The target is the protein component of ribonuclease P from Micrococcales, part of the enzyme that trims the 5′ end of precursor transfer RNAs. The site is an arginine-rich surface made up of strands, short loops and flanking helices, and the binder is an 86-residue minibinder. All structures and binding effects described here are predicted by computation, and none was measured in an experiment.

Target sequence: MLPAAHRLRRSVDFERTVRRGTRAGRPTLVVHLLADSGDGSGNPPQVGLVVSKAVGNAVHRNRVKRRIRASVAGYIGDLPRGACLVVRALPPAAGTSYHELDADLGSCLHRAARKAARGTRGDARPLPQAEAGTAGPSTGSAREPARSTNGGTAA

Starting binder sequence: SRLKEIEKMMKNDAEEYKQAIKDGDEKEMKDLMYDAEITAAEFISYMLGNKPLDVNYSEEGLAKYFKKDPKLAKKFFKEFFKLVDQ

Here is the predicted structure of the unmutated complex.
Amino acid sequence: MLPAAHRLRRSVDFERTVRRGTRAGRPTLVVHLLADSGDGSGNPPQVGLVVSKAVGNAVHRNRVKRRIRASVAGYIGDLPRGACLVVRALPPAAGTSYHELDADLGSCLHRAARKAARGTRGDARPLPQAEAGTAGPSTGSAREPARSTNGGTAA
Amino acid sequence: SRLKEIEKMMKNDAEEYKQAIKDGDEKEMKDLMYDAEITAAEFISYMLGNKPLDVNYSEEGLAKYFKKDPKLAKKFFKEFFKLVDQ
């Protein structure tokens, strides 16, 4: 089971993770992974669950949540500190075996993590410095970096 | 800007798809094509005014988005494959 210290609770943190995180999907679930939530200073990984209403009633949705929490517990140690993870259950999650659900989660986490790491390896884009990131005027909850320019790099 | 975030996701999906092609990894290509479809659905859902947490990522949900605005879906994948072919 997933301890309270690993539970993502605030709606703004869900939204940030969904909007800015890397994504990967399988028929039973989709994950959003924000490998560096901007704090990085020692918070354990935080995990939030979203279970579609199409999965079923509250009893069915709670059962799916319990199974996903059990599955995530096996992967939480592989997530970097400061990471935020959102797992969305899809309708097939209610009818699939635990083994299939766990395999889908592992596949999704592997892909999402690989996408997140691409930006830090310098393979996707040659970055000048990895630690040059959020030293600026960040307030922790800010969603717009001060230097965000749309047109400068798109051409 | 939400469109910039979605564009970043599309670019990341395209880079991973390009790498899967180079590796000859057809299983990974199928998984990444599904990821690209998810990003396309995010784009269409945003253009329809839906919030990010309200996007329906099920296969049924994806099909509904693509059916509702096939021109927008076509534009997304044209751009996606343009990036893959770079």

In the starting model, the binder's first helix runs past target Arg19 and Arg23 toward Arg114, Lys115 and Arg118. Its second helix lies along the target stretch from Arg23 to Arg26 and also reaches Arg111. A binder loop, from Pro52 to Ser58, settles around target Arg88. Each variant adds a mutation to the best design so far and is compared with that design.

The first variant is E16R, and its predicted effect is strongly negative. Binder Glu16, in the first helix, forms salt bridges with target Arg114 and Arg118 and rests against Lys115. With arginine in its place, no reliable binding arrangement emerges. The likely cause is that a positive side chain now faces a positive cluster, turning attraction into repulsion.

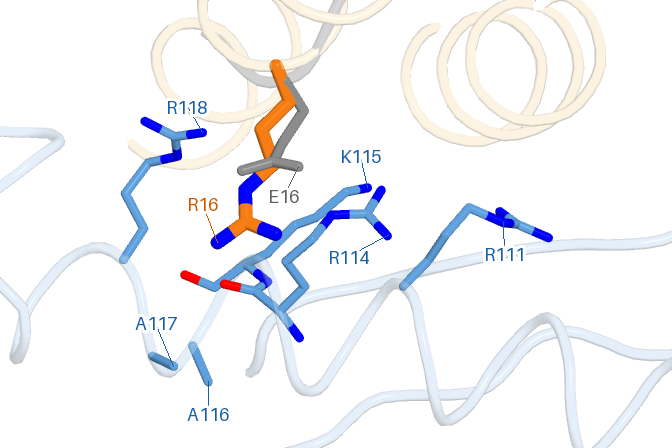
E16R overlaid on the earlier design's pose near target Arg114, Lys115 and Arg118, with the old side chain in gray, the new one in orange and target residues in blue. In every panel, a dashed line is a polar contact in that particular model; the description keeps to bonds found in a majority of the models.

With Y57F, predicted affinity falls. Tyr57 in the binder loop lies against target Val30, His32 and Arg88. Phenylalanine keeps Val30 and Arg88 but trades His32 for Leu90. Elsewhere, the second helix gains contacts with target Ser107 and Pro27, while binder Arg2 and Pro52 lose their hold on Arg19. The tyrosine hydroxyl may help seat the ring in this partly polar patch, although the model shows no hydrogen bond from it.

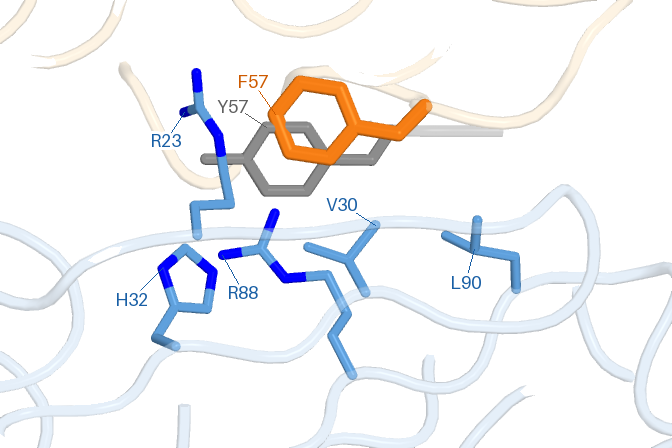
Y57F with target Arg23, Val30, His32, Arg88 and Leu90.

D35Q comes out far behind in the prediction. Binder Asp35, in the second helix, touches target Ala24, hydrogen-bonds to the backbone of Gly25 and forms salt bridges with Arg111 and Lys115. The glutamine variant cannot be placed on the target with confidence. Glutamine can still hydrogen-bond, but it is longer and uncharged, so it probably cannot tie the target's strand and helix together as the short carboxylate does.

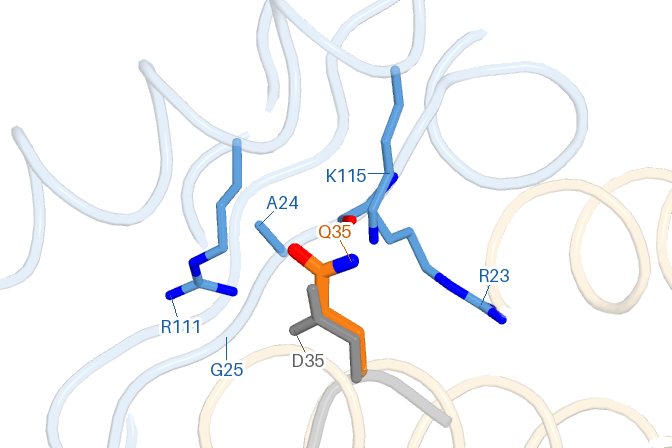
D35Q overlaid on the earlier design's pose, with target Ala24, Gly25, Arg111 and Lys115.

S58E is computed to be unfavorable. Ser58 in the binder loop touches target Pro91, whereas glutamate lies against Leu90 and forms a salt bridge with Arg88. The binder shifts, its second helix picks up Ser107 and Pro27, and its Arg2 loses both its packing and its hydrogen bond with target Arg19. A new salt bridge can look attractive in isolation, yet here it seems not to pay for the rearrangement that comes with it.

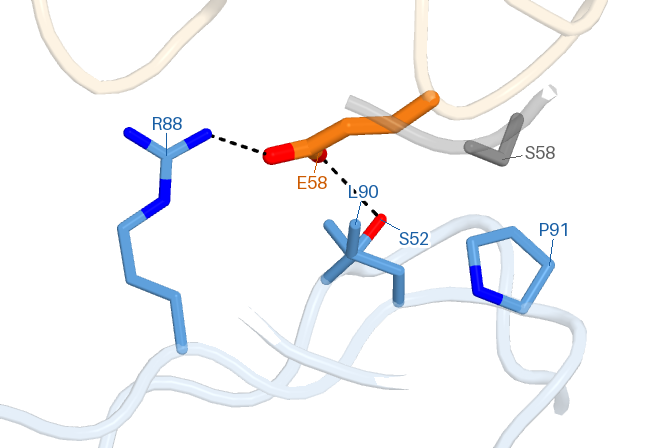
S58E near target Arg88, Leu90 and Pro91, with the old binder superimposed on the new pose.

Predicted affinity drops sharply with E5K. Binder Glu5, in the first helix, lies along target Arg19 and forms a salt bridge with it. Lysine still touches Arg19 and hydrogen-bonds to the backbone of Val18 and Arg19, but the charge pairing is gone. The binder moves, and its Arg2 lets go of Arg19. The new hydrogen bonds, along with a few contacts gained elsewhere, appear to be poor compensation.

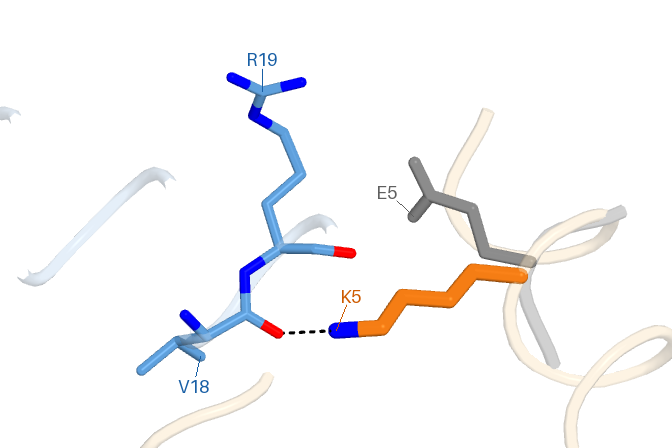
E5K beside target Val18 and Arg19, with the old binder superimposed on the new pose.

For D85N, the predicted effect is positive. Position 85 is in the binder's fourth helix, near the end of the chain, and neither aspartate nor asparagine makes lasting contact with the target. The pose shifts, but the contacts do not explain the gain. D85N is carried forward into the best design so far.

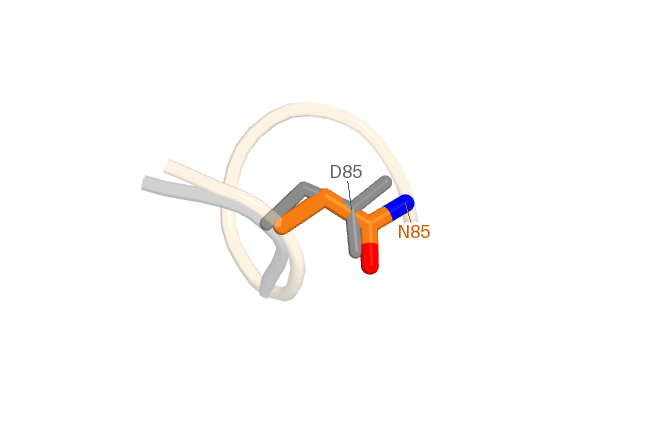
D85N with the old binder superimposed on the new pose and no target residue near enough to show.

E16K has a large negative predicted effect. The salt bridges from binder Glu16 to target Arg114 and Arg118 disappear, lysine finds no stable partner, and the binder adopts a different pose. Arginine and lysine thus fare alike here, which supports the inference that this part of the target repels a positive charge at position 16.

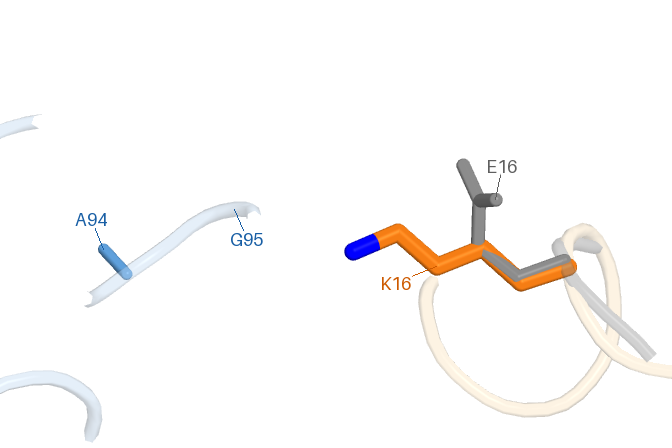
E16K near target Ala94 and Gly95, with the old binder superimposed on the new pose.

R2E is computed to be highly unfavorable. Binder Arg2, at the start of the first helix, lies against target Arg19 and hydrogen-bonds to its backbone, despite being close to the like charge of Arg23. Glutamate makes a salt bridge with Arg19 instead. As the binder shifts, however, its Glu5 loses Arg19 and its Glu15 loses Arg118, with only some packing gained at Thr22 and Pro27. Glu2 may simply take over the partner of Glu5 while giving up the backbone hydrogen bond, so it pays to check whether a target charge is already paired.

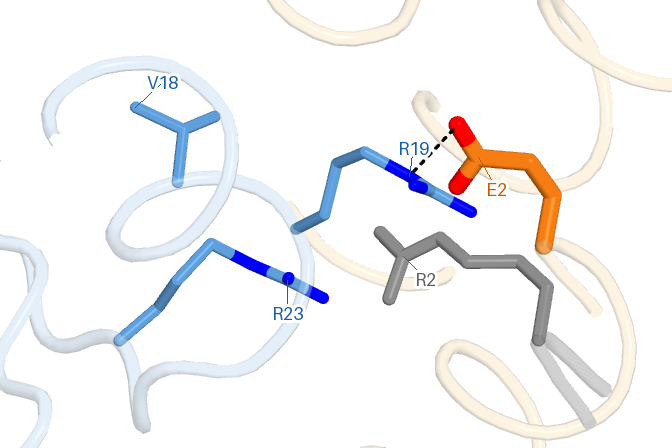
R2E with target Val18, Arg19 and Arg23.

The prediction puts M33R far behind. Neither methionine nor arginine at this position in the binder's second helix stays in contact with the target, yet the variant binds in a different pose in the model. No direct contact accounts for this. Arginine might disturb the binder's own packing, or add an unwelcome positive charge to a helix that faces a basic surface.

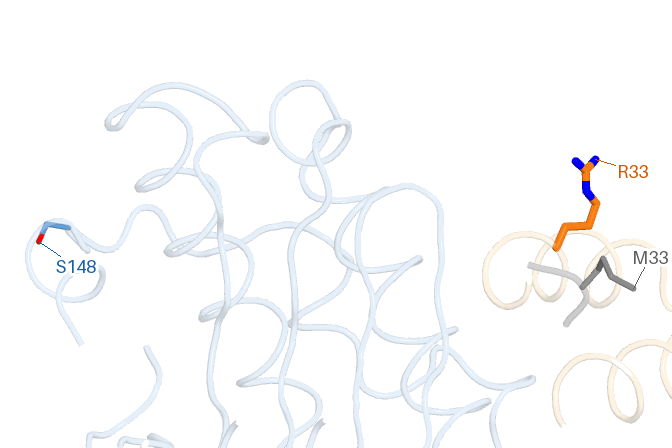
M33R with target Ser148.

V55L lowers predicted affinity. In this comparison, both valine and leucine in the binder loop only graze target Arg88. The differences lie elsewhere: the pose shifts, and binder Met9, Leu53 and Tyr57 lose contact with target Arg23, Phe14 and His32, respectively. The side chain at position 55 may help shape the loop, so that changing it displaces its neighbors.

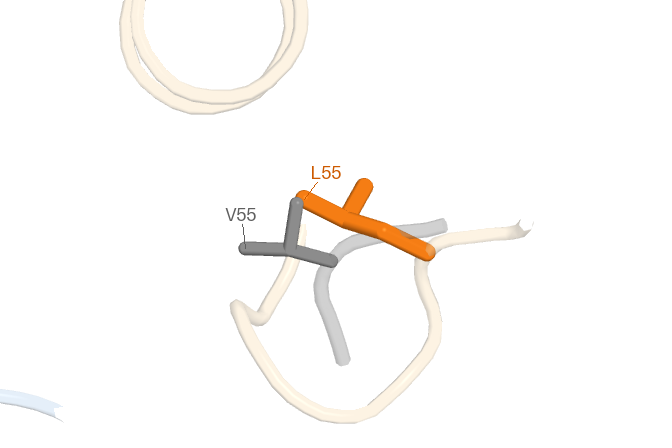
V55L, with no target residue close enough to appear.

K71E comes out ahead in the prediction. Position 71, in the binder's fourth helix, has no persistent target contact before or after the mutation. With a shift in pose, binder Asn12 gains a hydrogen bond to the backbone of target Lys115, Tyr34 reaches Pro27, and Ile38 reaches Gly25. A more negative binder may suit this basic target at long range, though the gain from D85N, which removes a negative charge, shows that net charge is not the whole story. K71E joins D85N in the best design so far.

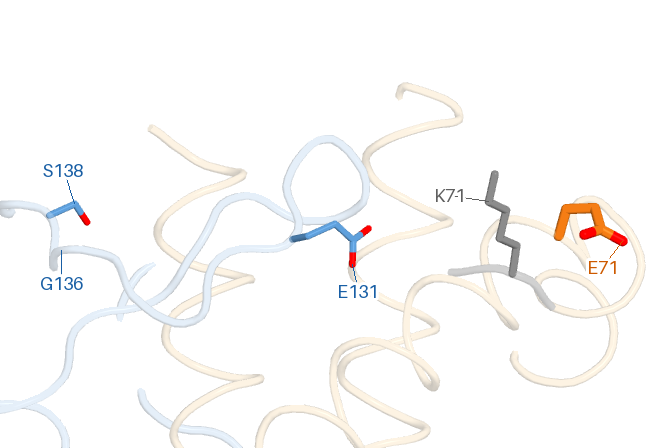
K71E with target Glu131, Gly136 and Ser138.

F43L leaves predicted affinity about unchanged. Binder Phe43, in the second helix, touches target Leu127, outside the main site, and the smaller leucine loses that contact. The binder shifts, its Thr39 gains a hydrogen bond to target Arg23, and its Arg2 and Met9 move away from that residue. Either the Leu127 contact matters little or these changes offset each other. The mutation is not kept.

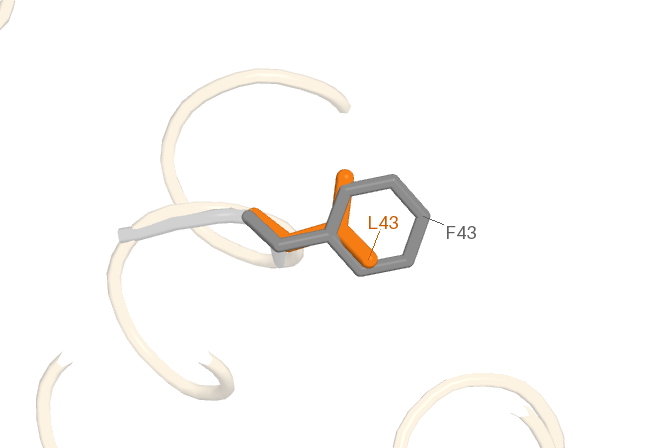
F43L with the old binder superimposed on the new pose and no target residue within drawing range.

The predicted effect of Y34Q is negative. Binder Tyr34, in the second helix, covers target Gly25, Arg26 and Pro27, which glutamine only brushes. In the shifted pose, binder Leu32 and Thr39 gain contacts, but Asn12 loses its hydrogen bond to Lys115, Ile38 leaves Gly25, and Tyr57 leaves Leu90. Glycine leaves the backbone exposed and proline offers a nonpolar ring, so a broad aromatic face probably fits this stretch better than a flexible amide.

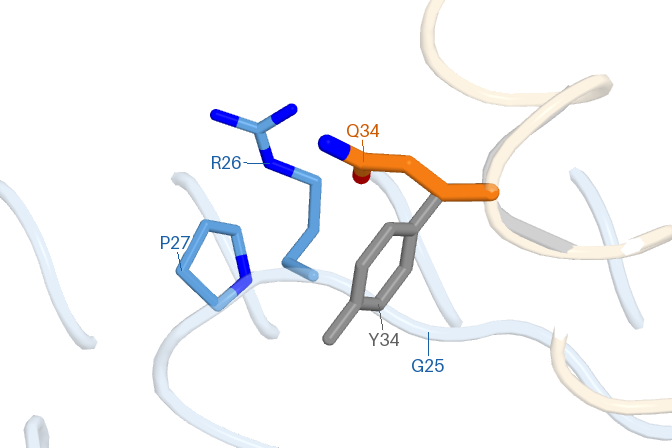
Y34Q against target Gly25, Arg26 and Pro27, with the old binder superimposed on the new pose.

With D35F, predicted affinity falls steeply, and the modelling yields no trustworthy pose. Phenylalanine can reproduce neither the hydrogen bond from binder Asp35 to target Gly25 nor its salt bridges with Arg111 and Lys115. Since both a polar amide and a bulky ring do badly, this position seems to need a negative charge, a compact side chain, or both.

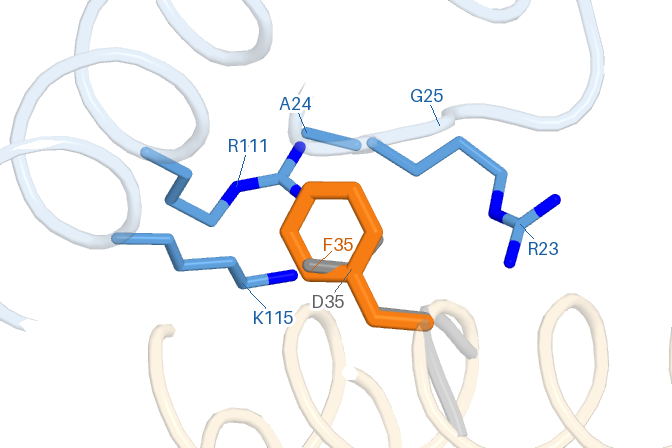
D35F overlaid on the earlier design's pose, with target Ala24, Gly25, Arg111 and Lys115.

I38L is computed to be favorable. Binder Ile38, in the second helix, presses against target Arg23 and Gly25, whereas leucine makes only light contact with Arg23, Ala24, Gly25 and Val30. The binder shifts, and the backbone of its Asp35 and the side chain of its Thr39 form hydrogen bonds with Arg23. Binder Met9 and Glu42 stop packing against that arginine, and Arg2 moves away from its like charge. Leucine branches farther from the backbone than isoleucine, which may let the helix settle into a better hydrogen-bonding position. I38L is added to the best design so far.

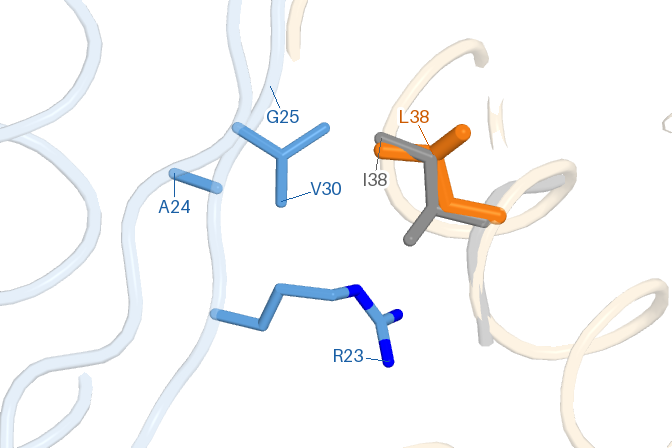
I38L with target Arg23, Ala24, Gly25 and Val30.

V55S brings a large fall in predicted affinity. In the best design so far, the backbone of binder Val55 hydrogen-bonds to target Arg88. With serine, the binder takes a different pose and the residue scarcely reaches Arg88. Serine has the same backbone groups, so the side chain probably acts by holding the loop in shape, a job that neither leucine nor serine appears to do as well as the compact, branched valine.

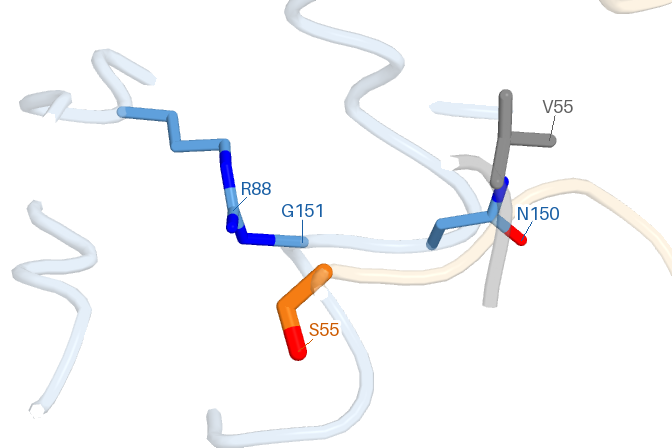
V55S with target Arg88, Asn150 and Gly151, and the old binder superimposed on the new pose.

The best design overall carries I38L+K71E+D85N. It comes out far ahead of the starting design in the prediction, and its interface is modelled with confidence.

Final binder sequence: SRLKEIEKMMKNDAEEYKQAIKDGDEKEMKDLMYDAELTAAEFISYMLGNKPLDVNYSEEGLAKYFKKDPELAKKFFKEFFKLVNQ

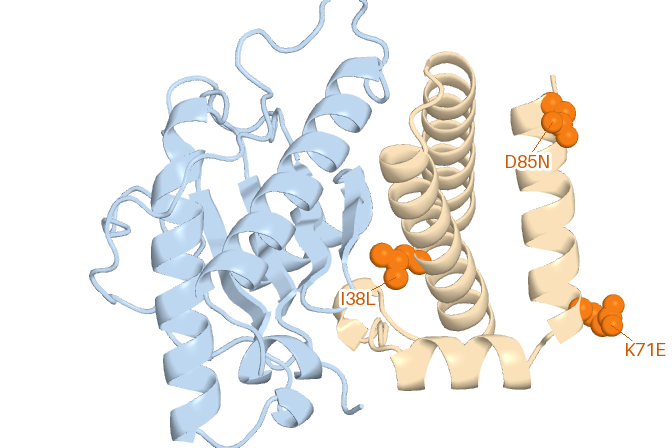
The final complex, with the target in pale blue, the binder in pale orange and the side chains that differ from the start as orange spheres.

For this target, the predictions favor a binder with well-placed acidic side chains. Binder Glu16 pairs with target Arg114 and Arg118, Asp35 with Arg111 and Lys115, and Glu5 with Arg19, and every replacement tried at these positions carries a heavy predicted cost. Binder Asp13, Glu28, Asp31 and Glu42 add further salt bridges, though their importance is untested.

The predictions also favor shape and backbone hydrogen bonding: arginine at binder position 2 to reach the backbone of target Arg19, an aromatic ring at 34 over Gly25 to Pro27, and leucine over isoleucine at 38. In the binder loop, the backbones of Pro52, Leu53 and Val55 hold target Arg88, and valine at 55, tyrosine at 57 and serine at 58 are preferred to the alternatives tried. Away from the interface, Glu71 and Asn85 are favored for less certain reasons. The predictions argue against positive charges at binder positions 5, 16 and 33, against replacing Asp35 with a larger neutral residue, and against adding glutamates at 2 or 58, where a new salt bridge comes at the expense of existing contacts.